Residue replacements in a minibinder against a MarR family regulator

The target was a MarR family DNA-binding transcriptional regulator from Streptosporangiaceae.

Target sequence: MTDSPEPAAPPTCPSPGGTVTVPAETAIPDTLLYQLVRWAKAHRTKIADELAGLGLYIGQEQLLAQLWSKDGLSQSELVDRLCVEPPTVTKMLQRMERAGLVRRAADPANARISRVYLSDRGRELQAPVERLWADSERRLSAELDPATRSALLDVLTRINTST

Starting binder sequence: EYELFRAAFQEAYDNRDVEAFEALEDVFFDYADAEEAKLAALGDDDGEEAEEIAEYLHRLRSMYSYYAWDFIYFPQ

The predicted pose of the binder on its target:
């Protein structure tokens, strides 16, 4: 597909002089929303299975990634960074601690703060998890030239920050 | 056991029932932890049994993660 059908135009000339048309003629599978949802579901399934082979459940790799970036984050800092509900993070940390991926300890200066630290196993998982993400990125990059990839990343970043 | 969990997760997923999903999670992880403990207790002489348990754990993890994504990142 070289060009998508253009949506219904507004009254001004904000595009190359045309009226924005409603995409009433656009079949649902030809919409951006449908394709993003379809891609996300397929990607989720694939990465979940690959993570399972490393002994990880979905979501745990995202929490580990925060700790690989900065070990010893507080539980509240993890909640803020992960953008998931606090009870979800609490349960995830309990499960990860039982699995030997992390340990929790009170902050030495303030016992009310719970800090999370990588275990040896949590540290060892960085390389293989990053390889999985790099392989996925390589497969996606094979479908896109660098300028298109950069533009897509920029657009998705803007969309995700505006919601 | 696998099919019992799968059917229960499918039902919670179909009904968008967060409370049922969370209750099922607790039971599931207790079960998975027990399977992990079996694997951890095996020695080098038990390679075939260890591989079977590891493959089973892989299936358990993949099954859970298939249903959990929506409940973790897109709560109802």
């Amino acid at each position: 597909m070289t060009d998508s059908p253009e949506p219904a135009a507004p009254p001004t000339c904000p595009s190359p002089g045309g009226t924005v048309t409603v995409p009433a003629e656009t079949a649902i599978p030809d919409t951006l929303l449908y394709q993003l949802v379809r891609w996300a579901k397929a990607h989720r399934t694939k990465i979940a299975d690959e993570l399972a082979g490393l002994g990880l459940y979905i979501g745990q790799e995202q929490l580990l990634a925060q700790l690989w970036s900065k070990d010893g984050l507080s539980q509240s800092e993890l909640v803020d960074r992960l953008c998931v509900e606090p009870p979800t993070v609490t349960k995830m940390l309990q499960r990860m601690e039982r699995a030997g991926l992390v340990r929790r300890a009170a902050d030495p200066a303030n016992a009310r703060i719970s800090r999370v630290y990588l275990s040896d196993r949590g540290r060892e998982l960085q390389a293989p998890v990053e390889r999985l993400w790099a392989d996925s990125e390589r497969r996606l990059s094979a479908e896109l030239d660098p300028a298109t990839r950069s533009a897509l990343l920029d657009v998705l970043t803007r969309i995700n920050t505006s919601t | 056991e696998y099919e019992l969990f799968r059917a229960a997760f499918q039902e919670a997923y179909d009904n968008r029932d967060v409370e049922a999903f969370e209750a099922l999670e607790d039971v599931f992880f207790d079960y998975a932890d027990a399977e992990e403990a079996k694997l951890a207790a095996l020695g080098d002489d038990d390679g075939e049994e260890a591989e079977e348990i590891a493959e089973y754990l892989h299936r358990l993890r993949s099954m859970y993660s298939y249903y959990a994504w929506d409940f973790i990142y897109f709560p109802q």

Nothing was measured in the laboratory; all structures and all effects on binding were predicted by a model.

1. The Glu25Asp/Phe29Leu variant was predicted to be a weaker binder than the starting sequence, which remained the working design. On binder helix 2, Asp25 lacked the salt bridge that Glu25 had made with target Arg95, although nearby binder aspartates formed new ones. Leu29 still lay against target Tyr57 and Arg95, perhaps covering them less well than a ring.

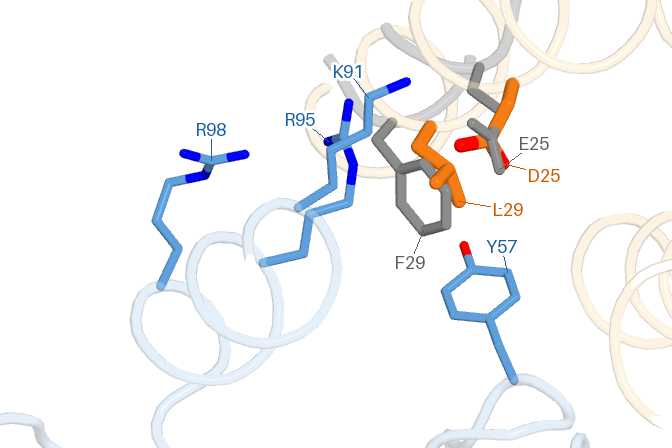
Phe29Leu and Glu25Asp, with old side chains in gray, new ones in orange, and target Tyr57, Lys91, Arg95 and Arg98 in blue. Here and below, any dashes link polar atoms that lie close in one sampled model; only those that persist from model to model count as bonds in the text.

2. The binder with His58Tyr was expected to bind less avidly than the working design. On helix 3, tyrosine preserved the packing against target Ala52 and Gly53 but lost histidine's hydrogen bonds to the side chain and backbone of target Asp49. This position apparently needed more than packing.

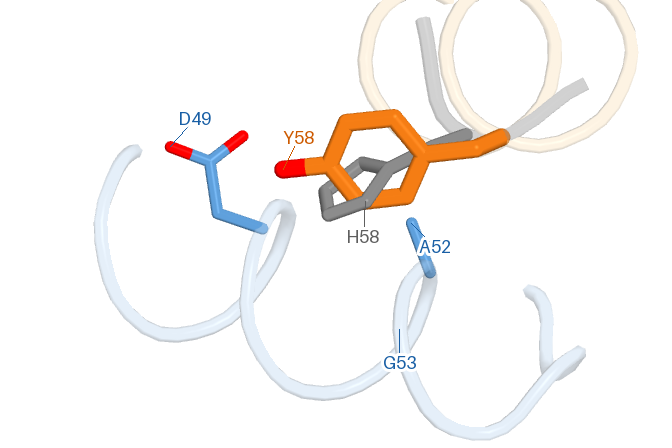
His58Tyr beside target Asp49, Ala52 and Gly53.

3. Applied together, Phe29Ile and Arg61Lys were predicted to be detrimental to binding. Both kept their packing partners, while the hydrogen bond from position 61 moved along the target backbone from Ala52 to Gly55. Binder Ser62 also lost its bond to target Asp49. Either replacement could have been responsible.

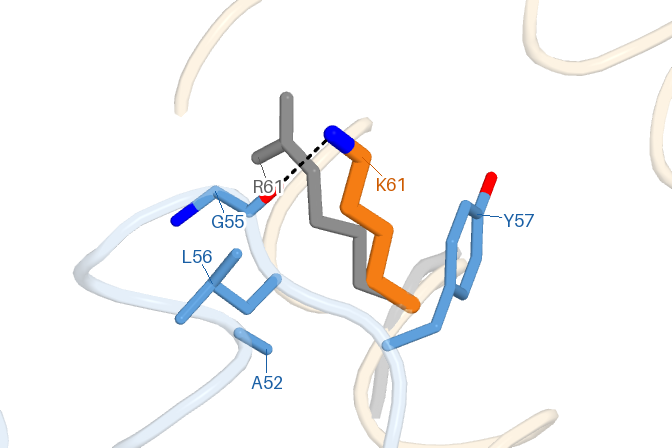
Arg61Lys with target Ala52, Gly55, Leu56 and Tyr57.

4. The Phe29Met/Asp70Thr variant was modelled as a weaker binder than the working design. Methionine retained the contacts with target Tyr57 and Arg95. On helix 3, threonine turned a salt bridge with target Arg44 into a hydrogen bond, and the missing charge may have contributed.

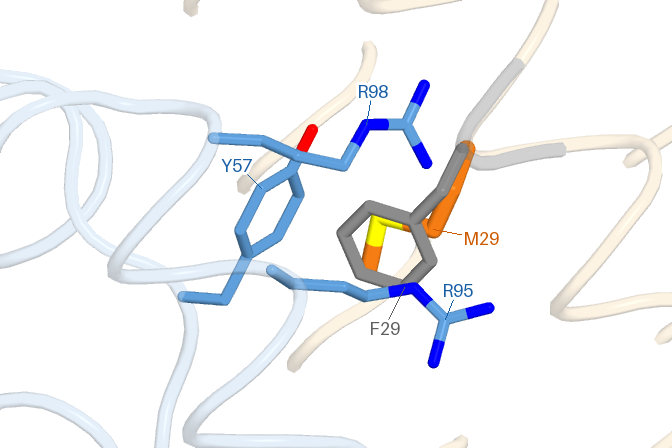
Phe29Met near target Tyr57, Arg95 and Arg98.

5. With Phe28Met and Tyr66Gln, the binder was expected to bind less avidly. Gln66 gained packing against target Thr45 and a backbone hydrogen bond to target Arg44. However, Met28 only grazed target Tyr57, where phenylalanine had rested, and losing that aromatic contact possibly outweighed the gains.

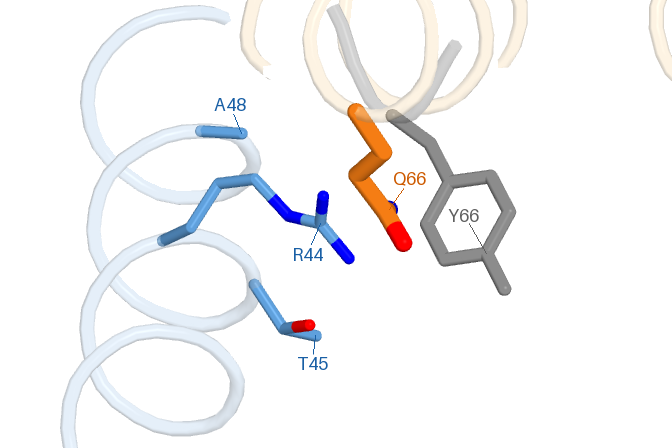
Tyr66Gln beside target Arg44, Thr45 and Ala48.

6. Together, Glu25Asp and Ser65Asn were predicted to benefit binding, and both entered the working design. On helix 3, Ser65 had hydrogen-bonded to the backbone of target Ile58. Asparagine, whose amide both donates and accepts hydrogen bonds, reached the backbone of target Ala48 and Leu56 as well. Asp25 this time kept the salt bridge to target Arg95. Asn65 seemed the likelier source of the gain, although it was not tested alone.

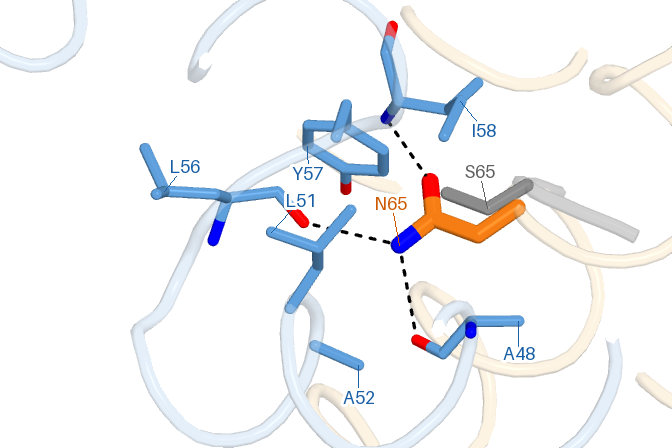
Ser65Asn among target Ala48, Leu56, Tyr57 and Ile58.

7. The Phe29Leu/Asp70Ala variant was predicted to be a much weaker binder than the new working design. Alanine gave up the salt bridge to target Arg44, and binder Asp26 lost its bridge to target Arg95, while Leu29 kept phenylalanine's partners. Lost charge pairing and a smaller side chain at 29 may both have mattered.

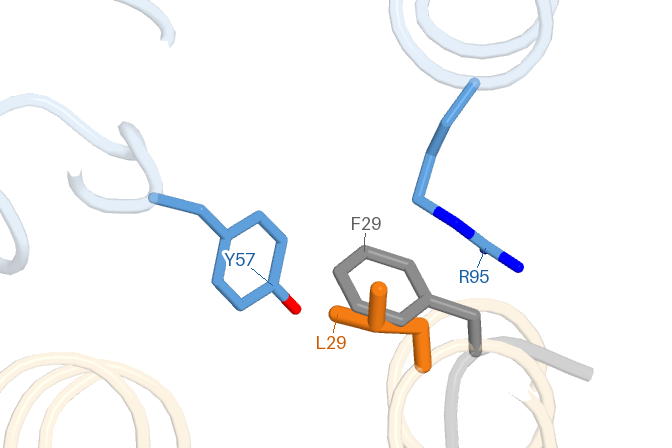
Phe29Leu with target Tyr57 and Arg95.

8. The binder with Arg61Tyr and Pro75Glu was expected to bind far less avidly. Tyr61 covered target Ala52, Gly55 and Tyr57 as arginine had. Loop position 75 lost contact with target Glu85, and binder Ser62 lost its bond to target Asp49. These modest changes did not readily explain so large a decline.

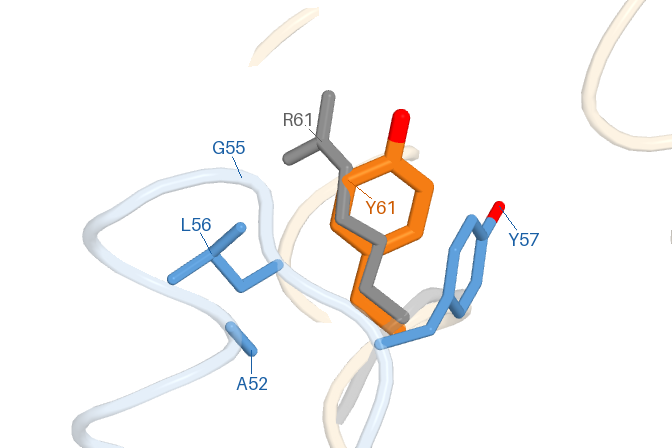
Arg61Tyr near target Ala52, Gly55, Leu56 and Tyr57.

9. Applied to the working design, Asp46Glu and Leu57Ile were predicted to be neutral for binding and were not retained. Neither position, in a loop and helix 3 respectively, had a lasting target contact before or after. Binder Pro75 parted from target Glu85, suggesting that this contact counted for little.

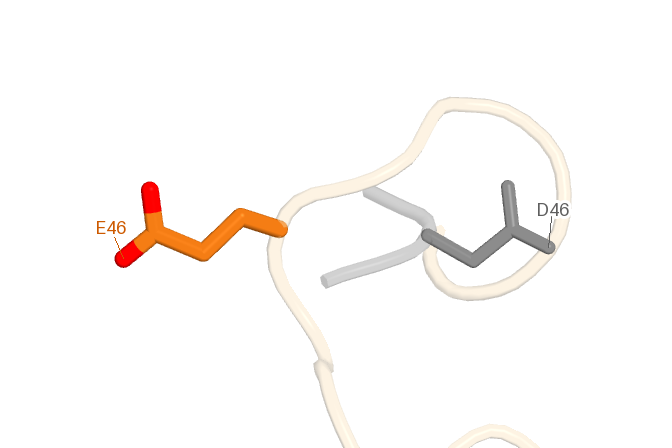
Asp46Glu, with the old binder superimposed on the new pose and no target residue close enough to draw.

10. The Tyr13Asp/Trp69Phe variant was about equal to the working design in predicted binding and was set aside. On helix 1, Asp13 lost tyrosine's hydrogen bond and packing with target Arg44. Phe69 kept target Arg44 and Ile58 but no longer reached Ile47, so a smaller ring appeared adequate.

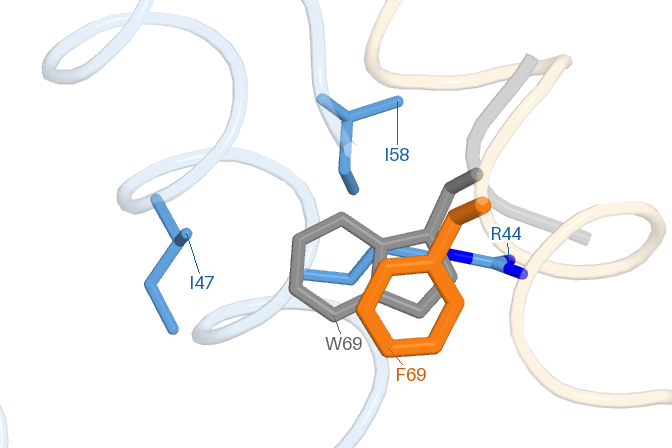
Trp69Phe beside target Arg44, Ile47 and Ile58.

11. The binder with Tyr64His was expected to bind far less avidly. Histidine, on helix 3, still met target Tyr57, while binder Asp26 lost its salt bridge to target Arg95 and binder Ile72 and Tyr73 gained contacts. The contacts explained little, but the smaller, more polar ring was plausibly a poorer partner for target Tyr57.

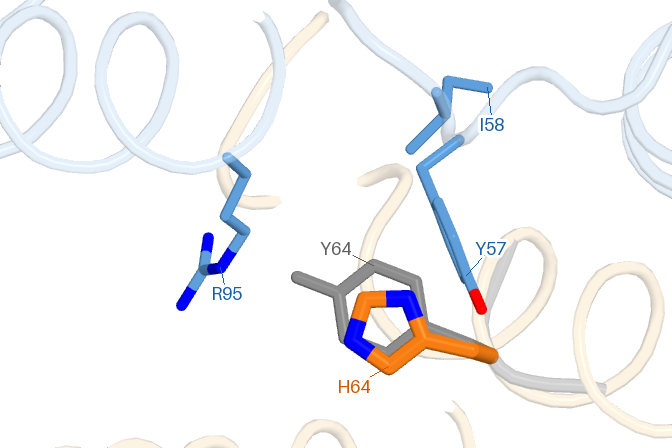
Tyr64His with target Tyr57, Ile58 and Arg95.

12. In combination, Tyr13Lys and His58Pro were predicted to impair binding. Lys13 did not engage target Arg44, a loss tolerated in round 10. Proline abolished the hydrogen bonds to target Asp49 and most of histidine's packing, and may also have strained helix 3.

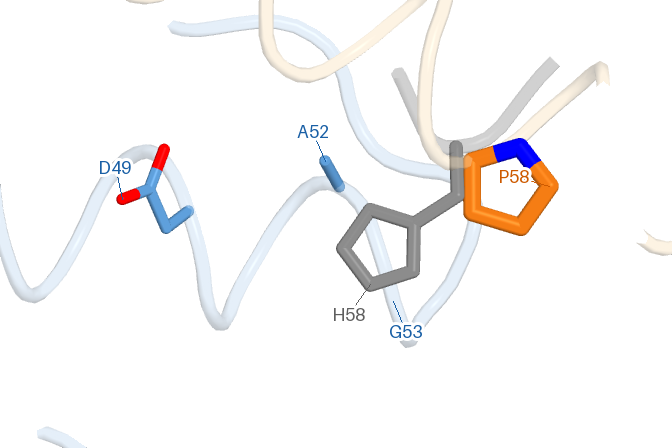
His58Pro near target Asp49, Ala52 and Gly53.

13. The Phe29Asn/Tyr67Gln variant was computed to be a weaker binder. Asn29 stayed against target Arg95 but lost target Tyr57, whereas position 67 surrendered only a glancing contact with target Arg44. The small polar residue at 29 was therefore the more probable cause.

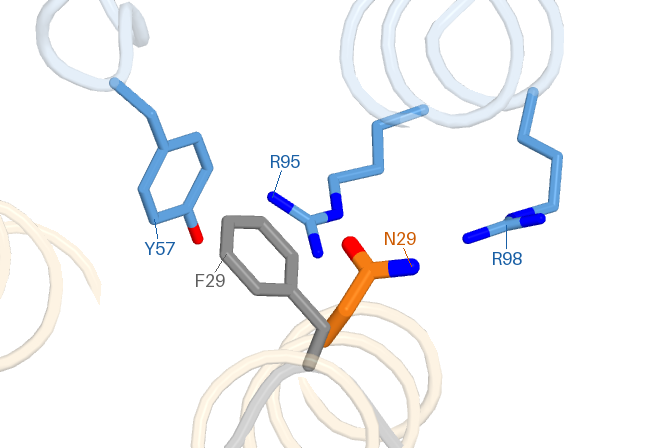
Phe29Asn beside target Tyr57, Arg95 and Arg98.

14. With Asn65Glu and Ile72Leu, the binder was expected to bind far less avidly, and it could not be placed reliably on the target. Ile72 had been peripheral, whereas Asn65 had bonded to the backbone of target Ala48, Leu56 and Ile58. A carboxylate cannot donate hydrogen bonds and presumably could not sustain that network.

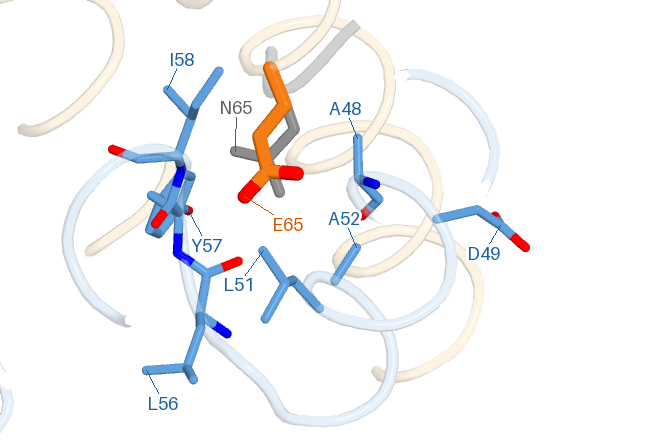
Asn65Glu with target Ala48, Asp49, Leu56, Tyr57 and Ile58.

15. Applied together, Asp25Gly and Phe29Met were predicted to be detrimental to binding. Glycine removed a salt bridge to target Arg95 and may have loosened helix 2. Methionine again kept phenylalanine's partners, so its share of the decline was unclear.

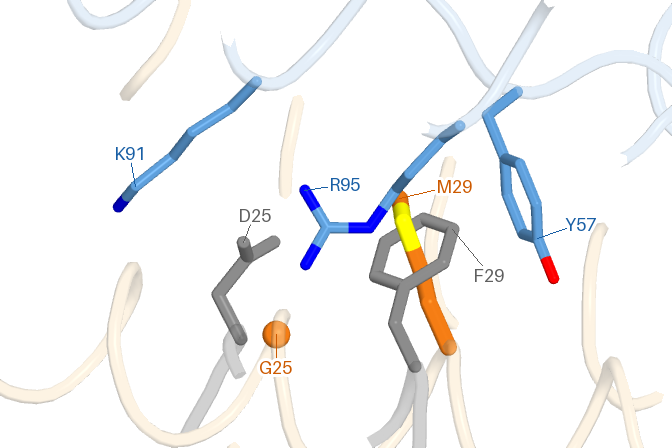
Phe29Met and Asp25Gly near target Tyr57, Lys91 and Arg95.

16. The Ser62Glu/Tyr73Asn variant was predicted to be a weaker binder. Glu62 replaced serine's hydrogen bond to target Asp49 with a close, probably repulsive, negative charge. Asn73 bonded to target Gln62 but lost tyrosine's packing against target Ile58 and Gln62 and its hydrogen bond to target Glu61.

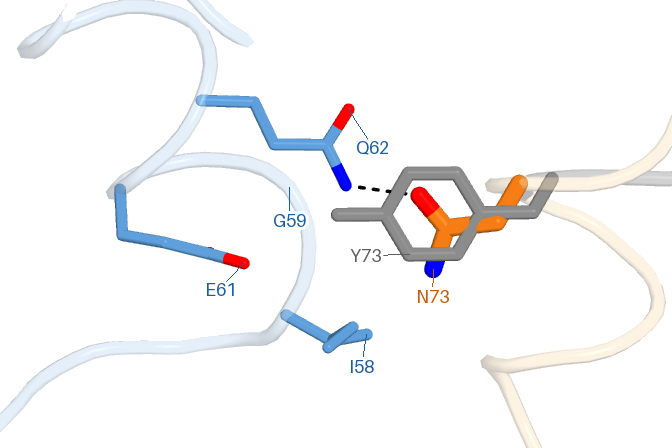
Tyr73Asn beside target Ile58, Gly59, Glu61 and Gln62.

17. The binder with Asp33Phe was expected to bind more avidly and became the working design. On helix 2, a salt bridge to target Arg98 gave way to packing against target Arg95 and Arg98. Arginine offers a flat guanidinium group and an aliphatic stem, and covering these with a ring was apparently worth more than the ion pair.

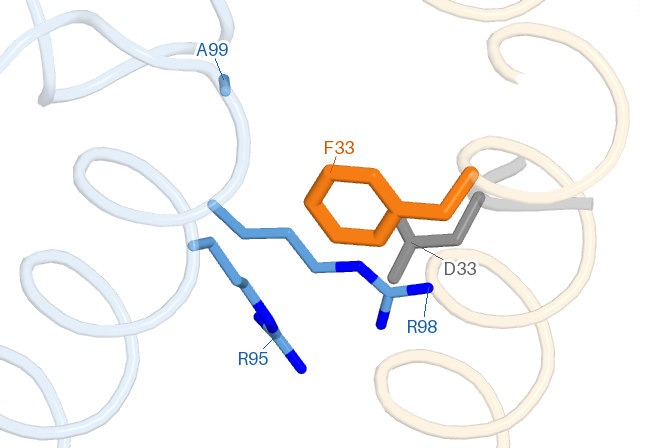
Asp33Phe with target Arg95, Arg98 and Ala99.

18. The Tyr13Glu/Ser62Lys variant was predicted to be a stronger binder than that design, and both replacements were kept. Glu13 formed a salt bridge with target Arg44 in place of tyrosine's hydrogen bond. Lys62 exchanged a hydrogen bond for packing against target Asp49, without forming a salt bridge. Better charge matching at either site may have outweighed binder His58's lost contacts with target Gly53 and the Asp49 backbone.

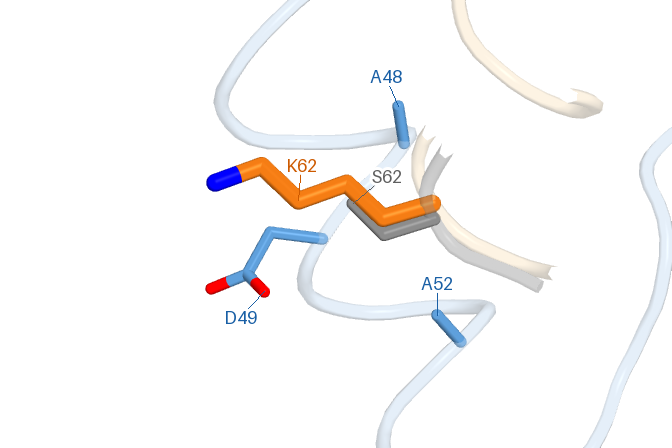
Ser62Lys near target Ala48, Asp49 and Ala52.

19. Applied to this binder, Phe28Leu and Tyr64His were predicted to be highly detrimental to binding. Leu28 scarcely reached phenylalanine's former partner, target Tyr57, while His64 kept that residue but lost target Ile58. Less coverage of this patch was the likely cause, though His64 alone had produced a large decline in round 11.

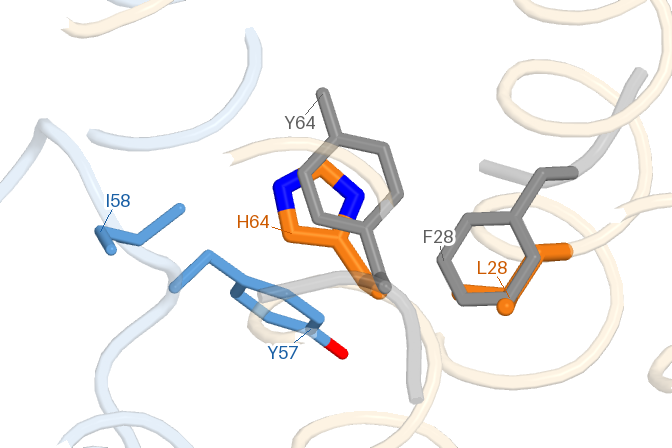
Tyr64His and Phe28Leu beside target Tyr57 and Ile58.

The best design came from round 18 and carried Tyr13Glu, Glu25Asp, Asp33Phe, Ser62Lys and Ser65Asn. It was predicted to bind far better than the starting sequence, with a confidently modelled interface.

Final binder sequence: EYELFRAAFQEAEDNRDVEAFEALDDVFFDYAFAEEAKLAALGDDDGEEAEEIAEYLHRLRKMYNYYAWDFIYFPQ

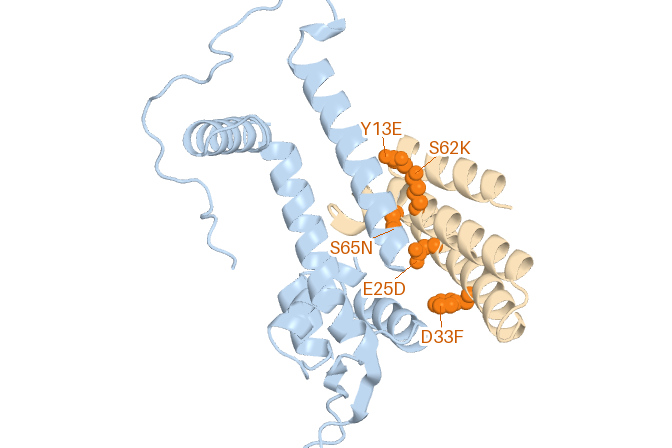
The final complex, with the target in pale blue, the binder in pale orange and side chains that differ from the start as orange spheres.

The predictions favored aromatic cover for the target's Tyr57 and Ile58, supplied by binder Phe28, Phe29, Tyr64, Trp69 and Tyr73, with Arg61 alongside and phenylalanine tolerated at 69. They favored an amide at binder position 65 to bond with the target backbone, histidine at 58 to bond with target Asp49, and phenylalanine at 33 over target Arg95 and Arg98. Around this core, the preferred charges complemented the target: an acid at 13 for its Arg44, acids at 25 and 26 for its Lys91 and Arg95 patch, and lysine at 62 beside its Asp49.

The clearest replacements to avoid, each tested alone, were Tyr64His and His58Tyr. On the less certain evidence of paired replacements, the predictions also disfavored removing the rings at 28, 29 or 73, replacing Arg61 or Asp70, placing glutamate at 62 or 65, and introducing glycine at 25 or proline at 58.